The surface that this nanobody covered on its target, a death-on-curing family toxin of a type II toxin-antitoxin system from Actinomycetota, was a largely hydrophobic patch of helices, bordered by charged side chains and by loops near both ends of the chain. Every structure described here was predicted, and every verdict on binding was computed from those models rather than measured.

Target sequence: MIYLTRTELLHVAARVLGDEVQVRDHGLLHAASARPQATFGGIDAYPTLAEKAAALLHSLARNHALVDGNKRLALGATIAFLGLNGSRLALSNDEAYELVMRVAAGETNDITQIAGLIASGSQPW

Starting nanobody: QLQLVESGGGLVQAGGSMRLSCAASRNINGVAVGWHRQAPGKQRELVAKIWRWFAHYADSVKGRFTISRDNTKNTVYLQMNSLKVEDTAVYYCAATIGAGGRYYWGQGTQVTVSS

This is the structural model for those sequences.
């Protein structure tokens, strides 16, 4: 399992947002990068690829680490995370955008539910 | 099926540079391709991996190694600079396909860094 670092999230942000990336809070960006590896009592909190991707998406969509473009970063980072680990998100652009919008708005907070949507919309390469 | 062939290994002095190539038998656009290495008596470890435009590096090689790809040649490269004796290993090209982490491996190429 390959995880994205804070620096790698900034590379994704530069790619999806263009040359001007404005970070509001570097600590929140780091926290988002670390969340997929979280443990509770030494047990992996997000044991599957889809659950890890959901945790990353949720953190980036909700924590406002950037001044602008948090939703685009959340989607781009999720796609890159899945891609590095051998999966692609097969959702249409509209479906993927809608998922991110619902997460950002707080309408979908359940990591298991988000992971289910990611898993059902993902394919092996 | 997908076949991966490594080349470019050999003997180099510490502080030197070397470029490894991984030629794929078919189009690898959209496929994550990387380099792993195995030193004698150690487990195989990830060195670097590239997916489309995005590259990931192990901490031990950051700033010294660069992974890149040429999709027109279906080839992935590992540029290794500031080589250390600790970089001595067999280097394997690998493609990652599917959520289960199925790997297609090359045969490996030896890199030996002498002091």
């Amino acid at each position: 399992m390959i995880y994205l670092t804070r620096t790698e999230l900034l590379h994704v942000a530069a790619r999806v947002l263009g040359d001007e990336v404005q970070v509001r809070d570097h600590g929140l960006l780091h926290a988002a990068s670390a969340r997929p590896q979280a443990t509770f009592g030494g047990i992996d909190a997000y044991p599957t690829l889809a659950e890890k991707a959901a945790a990353l998406l949720h953190s980036l969509a909700r924590n406002h680490a950037l001044v602008d473009g948090n939703k685009r970063l959340a989607l781009g980072a999720t796609i890159a995370f899945l891609g590095l680990n051998g999966s692609r998100l097969a959702l249409s652009n509209d479906e993927a955008y809608e998922l991110v919008m619902r997460v950002a708005a707080g309408e979908t907070n359940d990591i298991t539910q988000i992971a289910g949507l990611i898993a059902s919309g993902s394919q092996p390469w | 099926q997908l076949q991966l062939v490594e080349s470019g290994g050999g003997l180099v002095q510490a502080g030197g540079s070397m470029r490894l190539s991984c030629a794929a038998s078919r189009n690898i656009n959209g496929v994550a391709v990387g380099w792993h290495r195995q030193a004698p008596g150690k487990q195989r470890e990830l060195v670097a991996k590239i997916w489309r435009w995005f590259a990931h590096y192990a901490d031990s090689v950051k700033g010294r190694f660069t992974i890149s790809r040429d999709n027109t040649k279906n080839t992935v490269y590992l540029q290794m600079n500031s080589l250390k004796v600790e970089d001595t290993a067999v280097y394997y090209c690998a493609a990652t396909i599917g959520a289960g982490g199925r790997y297609y491996w090359g045969q490996g190429t030896q890199v030996t860094v002498s002091s």

Residues are numbered sequentially along each chain, not by an antibody scheme. In the starting model, the binder's CDR2 loop supplied most of the contacts, setting aromatic side chains against the target helices that carry V12 and L84. CDR1 also touched L84, while CDR3 reached target G86 and W125. Each variant was made from the best design so far, called the parent, and compared with it.

## Variant 1: K49D/G98Q

Binder K49, in CDR2, lay against target I2 and hydrogen-bonded to the backbone of L84, while G98 in CDR3 shared a backbone hydrogen bond with target G86. With K49D/G98Q, predicted binding was far weaker, and no reliable complex emerged. Aspartate is shorter than lysine and cannot donate the same hydrogen bond, a plausible cost, although the glutamine may also have contributed.

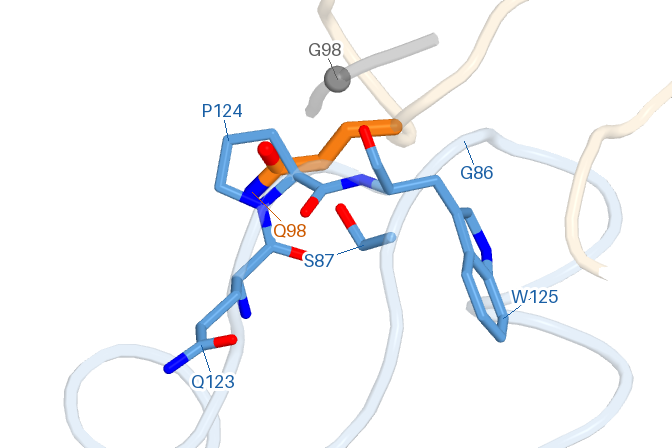
G98Q laid onto the parent's pose, with the old residue in gray, the new side chain in orange, and target residues including G86, S87 and W125 in blue. In every panel, a dashed line is a polar contact in that particular model; the text goes by what most predictions agree on, which may be fewer bonds.

## Variant 2: R52E/H56Y

Both mutations fell in CDR2, where R52 only grazed target W125 and H56 rested on target I2 and E8, hydrogen-bonding to the latter. The variant ranked far lower and could not be placed on the target with confidence. Tyrosine may have been too long to keep the bond to E8, but its effect cannot be separated from the charge reversal.

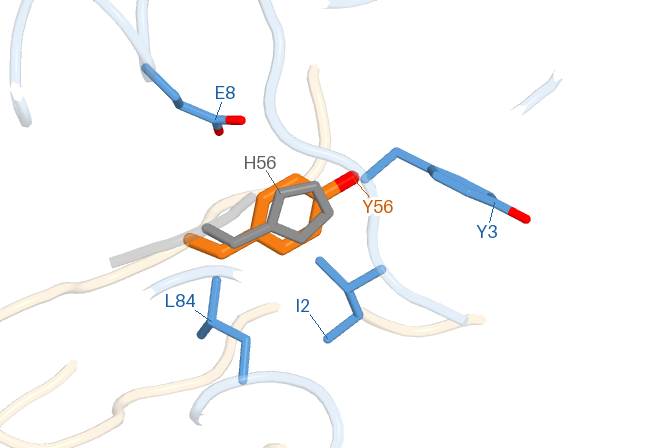
H56Y beside target I2, Y3, E8 and L84.

## Variant 3: W51Y/A55G

In CDR2, W51 covered the target's helical residues I79, A80, G83 and L84, whereas A55 made only glancing contact with target E8. W51Y/A55G was predicted to be tolerated, ranking about level with the parent, which was retained.

Y51 kept all of those partners except A80, and G55 had no stable contact. Target L84 gained packing from binder H56 and lost it from A32. A smaller aromatic ring apparently sufficed here, perhaps because target G83, having no side chain, leaves a flat spot for a ring to lie on.

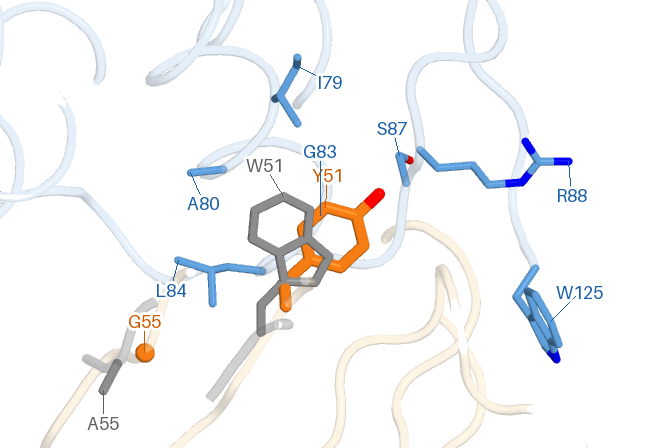
W51Y/A55G with target residues including I79, A80, G83 and L84.

## Variant 4: W53Y/H56E/G98F

This variant altered W53 in CDR2, which leaned on target V12 and R15, together with H56 and G98, the hydrogen-bond partners of target E8 and G86. The calculation strongly disfavored it and gave no dependable pose. Glutamate at position 56 would face the like-charged E8, making repulsion one likely contributor.

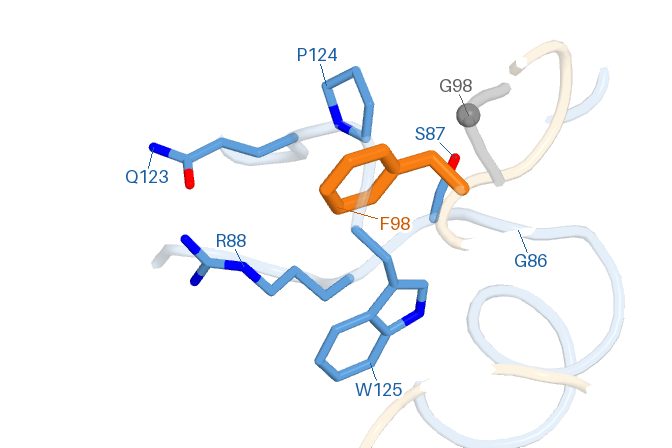
G98F overlaid on the parent's pose near target G86, S87, P124 and W125.

## Variant 5: W51M/G98K/A99W

Binder W51 sat over target G83 and its neighbors, G98 bonded to G86, and A99 in CDR3 brushed target L49, N85, G86 and S87. Replacing all three was predicted to be severely damaging, with the binding mode left unresolved. Methionine is hydrophobic but lacks a flat ring, and two large new side chains may have crowded CDR3.

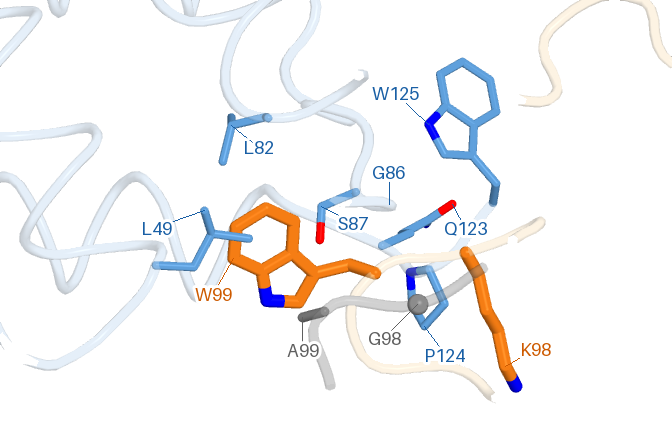
G98K/A99W on the parent's pose, with target L49, G86, S87 and W125.

## Variant 6: A32R/G98E

Two small binder residues became charged: A32 in CDR1, which touched target L84, and G98, the partner of target G86. The result was expected to be a much weaker binder, and no convincing pose was found. Arginine probably fitted poorly where a methyl group had met a leucine, though the glutamate could share the blame.

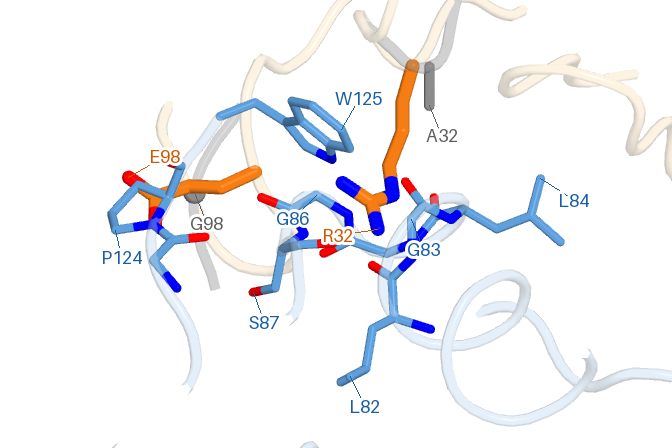
A32R/G98E superimposed on the parent's pose beside target L84, N85, G86 and W125.

## Variant 7: G30F/W51L/W53I

G30 in CDR1 scarcely reached target W125, while the CDR2 tryptophans W51 and W53 covered the patches around target G83 and V12. G30F/W51L/W53I ranked far below the parent, without a trustworthy structure. Leucine and isoleucine preserve hydrophobicity, but their branched shapes may not have replaced the broad rings. The added bulk at position 30 was another possible cause.

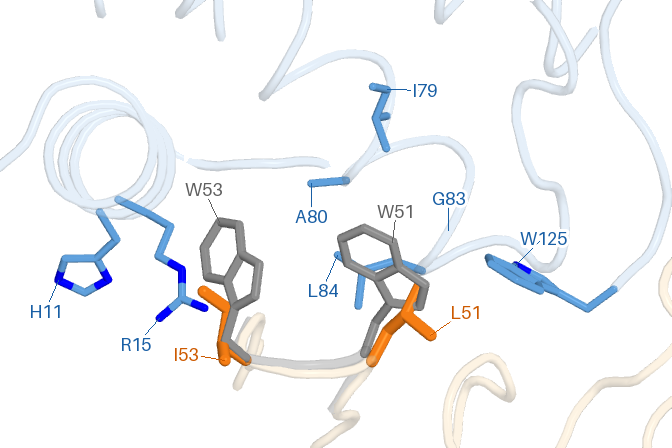
W51L/W53I laid onto the parent's pose near target R15, I79, G83 and L84.

## Variant 8: F54H/I97V/G98D

F54 in CDR2 nestled among target L4, E8, V12 and L84. In CDR3, I97 rested on target W125 and G98 bonded to G86. Predicted binding fell steeply with F54H/I97V/G98D, and the pose became uncertain. A polar histidine would be expected to suit the mostly hydrophobic pocket less well than phenylalanine, although it was not tested alone.

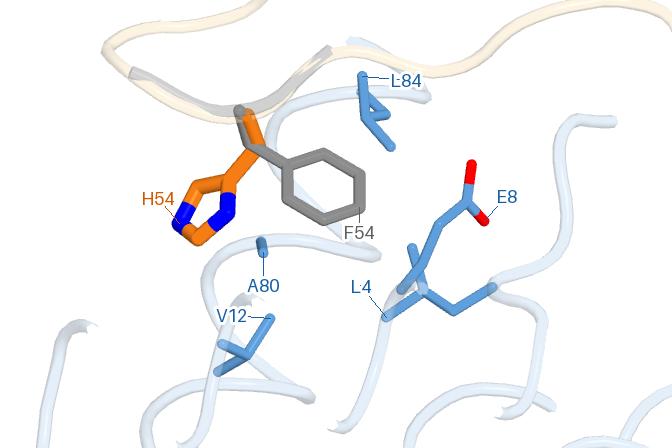
F54H on the parent's pose among target L4, E8, V12, A80 and L84.

## Variant 9: A32D/W53Q/A99Y

In the parent, A32 met target L84, W53 met V12 and R15, and A99 skimmed the target loop around G86. The triple mutation was heavily disfavored by the calculation, which settled on no clear complex. Pressing aspartate against a leucine would strip water from a charge without offering it a partner, one possible penalty among the three changes.

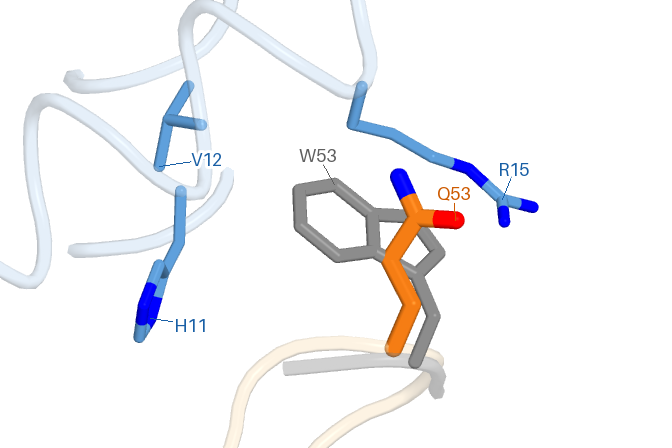
W53Q overlaid on the parent's pose beside target H11, V12 and R15.

## Variant 10: G98N/G101A

Two CDR3 glycines acquired side chains: G98, whose backbone bonded to target G86, and G101, which had no lasting target contact. G98N/G101A was predicted to be advantageous and became the parent.

N98 kept the bond to G86, and A101 still made no stable contact. Between them, new backbone-to-backbone hydrogen bonds joined binder A99 to target G86 and binder G100 to target N85. Glycine is unusually flexible, so replacing it may have steadied CDR3 in a shape that matched the target loop. Either mutation, or both, could have been responsible.

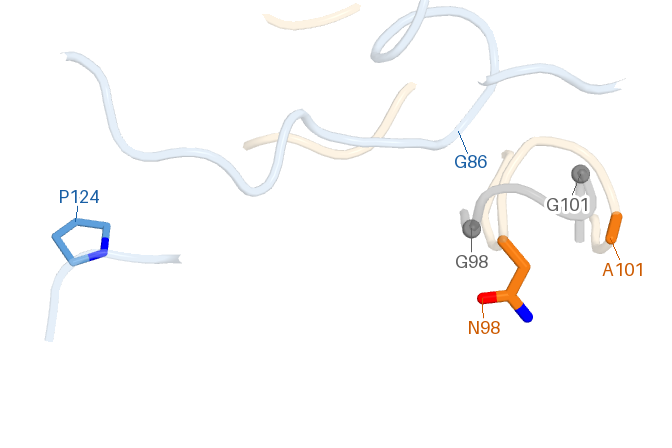
G98N/G101A with target G86 and P124.

## Variant 11: F54Y/G100Y

Tyrosines replaced binder F54, in the pocket by target L4 and V12, and G100, now bonded to the backbone of target N85. This variant ranked much lower than its parent and yielded no reliable pose. The pocket may have had no room or partner for a hydroxyl, or a side chain at position 100 may have distorted CDR3.

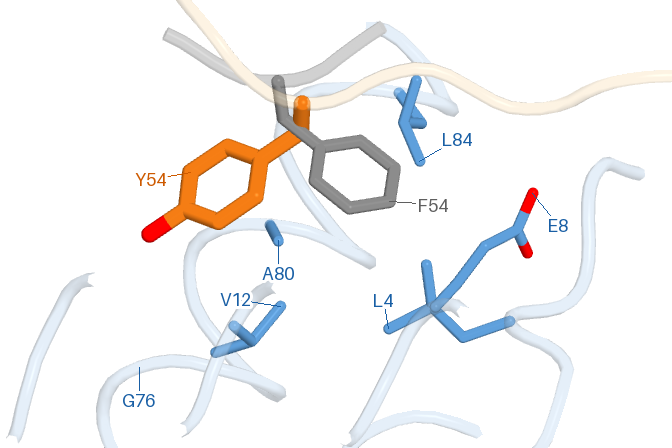
F54Y among target L4, E8, V12, A80 and L84.

## Variant 12: I97S/G100S

In this parent, CDR3 residue I97 lightly touched target G86, and G100 held its bond to N85. Changing both to serine made predicted binding far weaker.

S97 only brushed target G86, P124 and W125, S100 had no steady contact, and binder A99 lost its hydrogen bond to G86. Both recently gained backbone bonds were therefore gone. Position 100 may need a backbone geometry that glycine adopts most easily, though losing the isoleucine could also have shifted the loop.

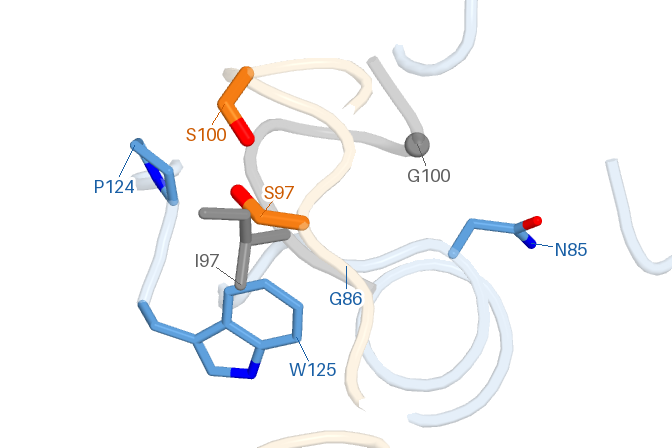
I97S/G100S near target N85, G86, P124 and W125.

## Variant 13: A32F/W51Q

Binder A32 and W51 both contacted target L84, with W51 extending over I79, A80 and G83. A32F/W51Q was predicted to be highly damaging, and its placement was unclear. Phenylalanine may have overfilled the alanine's space, while glutamine offered a polar amide to a nonpolar surface.

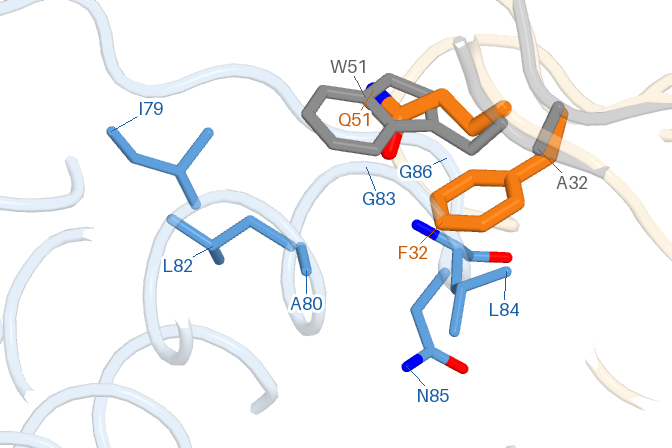
A32F/W51Q superimposed on the parent's pose by target I79, A80, G83 and L84.

## Variant 14: F54Q/N98L

Here the mutations removed the binder's F54 ring from between target L4, V12 and L84, and replaced N98, the backbone partner of target G86. A much weaker binder was expected, with no credible complex to inspect. Lost hydrophobic packing at position 54 is a reasonable explanation, and leucine may also have changed the preferred shape of CDR3.

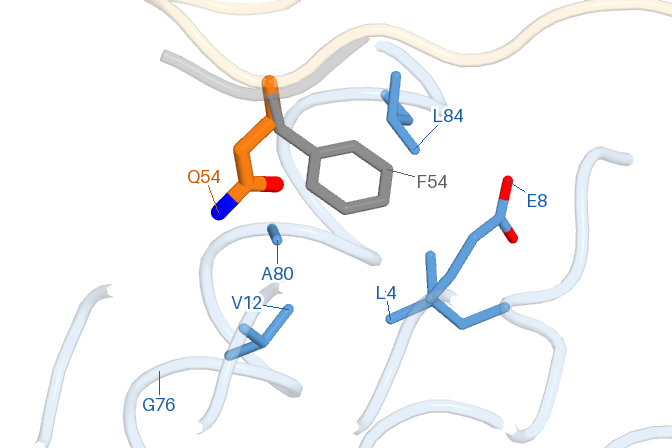
F54Q on the parent's pose with target L4, E8, V12 and L84.

## Variant 15: W51S/N98S

Serine took the place of both W51, which lay across the target helix at G83 and L84, and N98, bonded to target G86. The pair ranked far lower, and the prediction left the pose in doubt. Serine could cover little of the tryptophan's footprint, which probably mattered, while its effect at position 98 remained unknown.

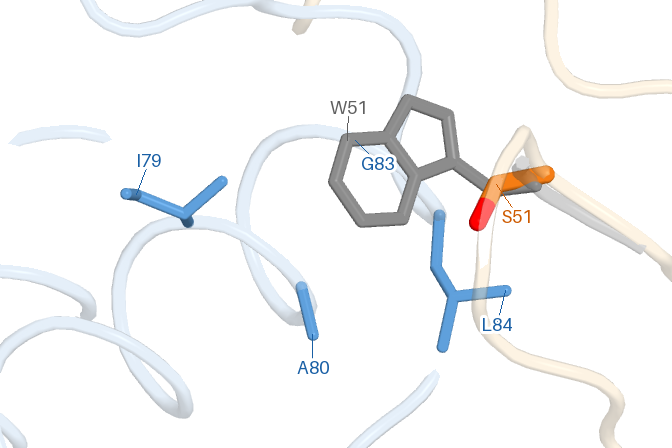
W51S laid onto the parent's pose against target I79, A80, G83 and L84.

## Variant 16: W51Y/W53E

Both CDR2 tryptophans changed, W51 over target I79, A80, G83 and L84, and W53 against V12 and R15. The calculation favored W51Y/W53E, and it was carried forward as the parent.

Y51 rested on G83 and L84, while E53 lay against R15 and made a backbone hydrogen bond to it. Binder Y57 gained a backbone hydrogen bond to target E8, and F54 exchanged its contacts with L4, E8 and L84 for one with A80. Glutamate may have suited the positive R15, although no salt bridge appeared. Since W51Y had been roughly neutral in variant 3, E53 is a tempting explanation, but the accompanying residues differed and neither mutation was isolated.

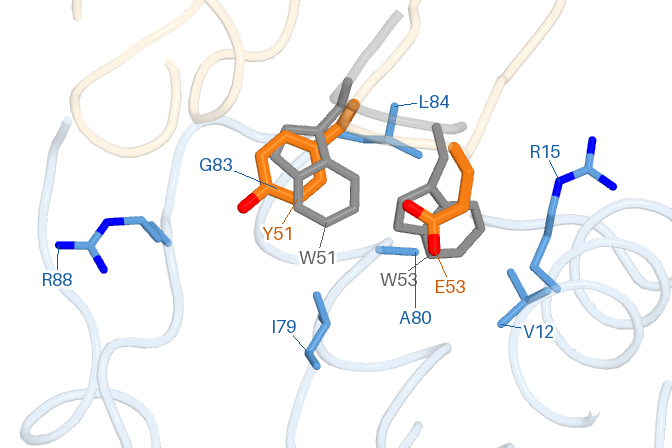
W51Y/W53E with target residues including V12, R15, G83 and L84.

## Variant 17: R26K/I50F/Y57W

R26 in CDR1 now lay against target W125. In CDR2, I50 grazed target L84 and the backbone of Y57 bonded to E8. R26K/I50F/Y57W was predicted to be very damaging.

K26 made no stable target contact, F50 still only grazed L84, and W57 was left with a slight touch on E8. Arginine's flat guanidinium group can stack on tryptophan in a way lysine cannot, so that loss and the missing hydrogen bond may both have counted.

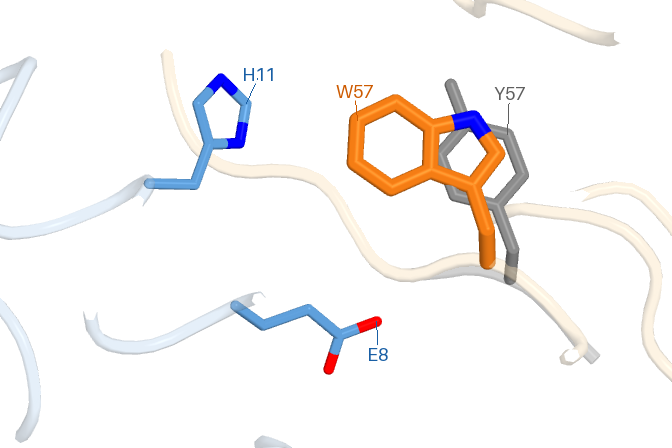
Y57W beside target E8 and H11.

## Variant 18: G30D/E53W/Y103N

This variant changed one residue in each CDR. G30 hardly touched target W125, E53 contacted R15, and Y103 had no steady partner on the target. Predicted binding was stronger, making this the new parent.

D30 formed a salt bridge with target R88, and the restored W53 spread across V12, R15 and V16. Binder F54 regained L4, E8 and L84, while Y57 lost its bond to E8. The charge pair and broader packing plausibly outweighed that loss, but their shares cannot be separated. N103 had no stable contact to explain any role of its own.

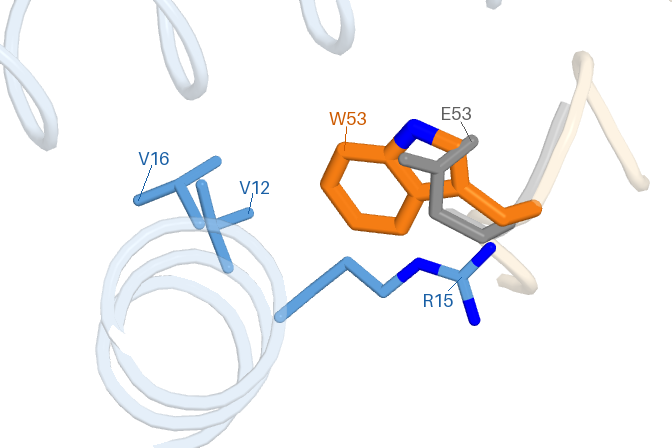
E53W against target V12, R15 and V16.

## Variant 19: R26W/Y51K

Binder R26 rested on target W125, and Y51 on G83 and L84. R26W/Y51K ranked far lower and gave no dependable pose, so the parent stood. Lysine would put a flexible, charged chain where a ring had covered a nonpolar patch, and removing R26 may have added to the cost.

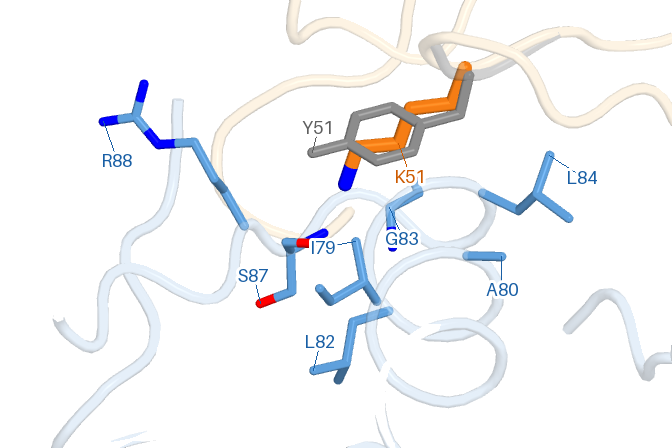
Y51K overlaid on the parent's pose near target I79, G83, L84 and R88.

## What the predictions favored

The best design was variant 18, which ranked far higher than the starting nanobody and had a confidently predicted interface. It carried G30D/W51Y/G98N/G101A/Y103N, with position 53 back at its original tryptophan.

Final sequence: QLQLVESGGGLVQAGGSMRLSCAASRNINDVAVGWHRQAPGKQRELVAKIYRWFAHYADSVKGRFTISRDNTKNTVYLQMNSLKVEDTAVYYCAATINAGARNYWGQGTQVTVSS

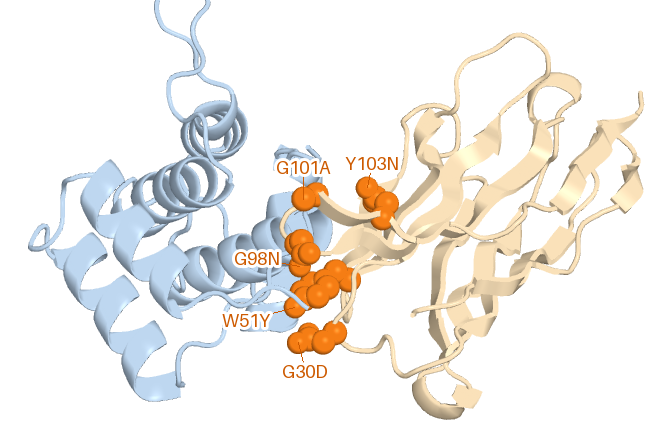
The whole final complex, with the target in pale blue, the binder in pale orange, and the side chains that differ from the start as orange spheres.

Because every variant combined mutations, the preferences of single positions are inferences. On the target's helices, the predictions favored an aromatic CDR2: tryptophan or tyrosine at binder position 51 over G83 and L84, and phenylalanine at 54 among L4, E8, V12, A80 and L84. Position 53, beside target R15, accepted glutamate as well as tryptophan, with the ring covering more surface. Around this core, binder A32 fitted against L84, K49 bonded to the L84 backbone, H56 bonded to E8, and framework L46 covered I2.

Along the target's loops, the predictions favored backbone pairing of binder N98, A99 and G100 with G86 and N85, which appeared when N98 and A101 arrived together. The best design also set an acidic residue at binder position 30 opposite target R88, and gathered binder L2, R26, V31 and I97 around target W125.

The calculation disfavored variants that removed the ring at binder position 51, replaced F54, put bulk or charge at 32, or put large rings at 99. The same held for those that replaced R26, K49, H56 or G100, and for every residue tried at 98 other than glycine and asparagine. Overall, the predictions favored a binder with flat rings on the hydrophobic helices, small CDR3 residues that let backbone meet backbone, and a complementary charge at the rim.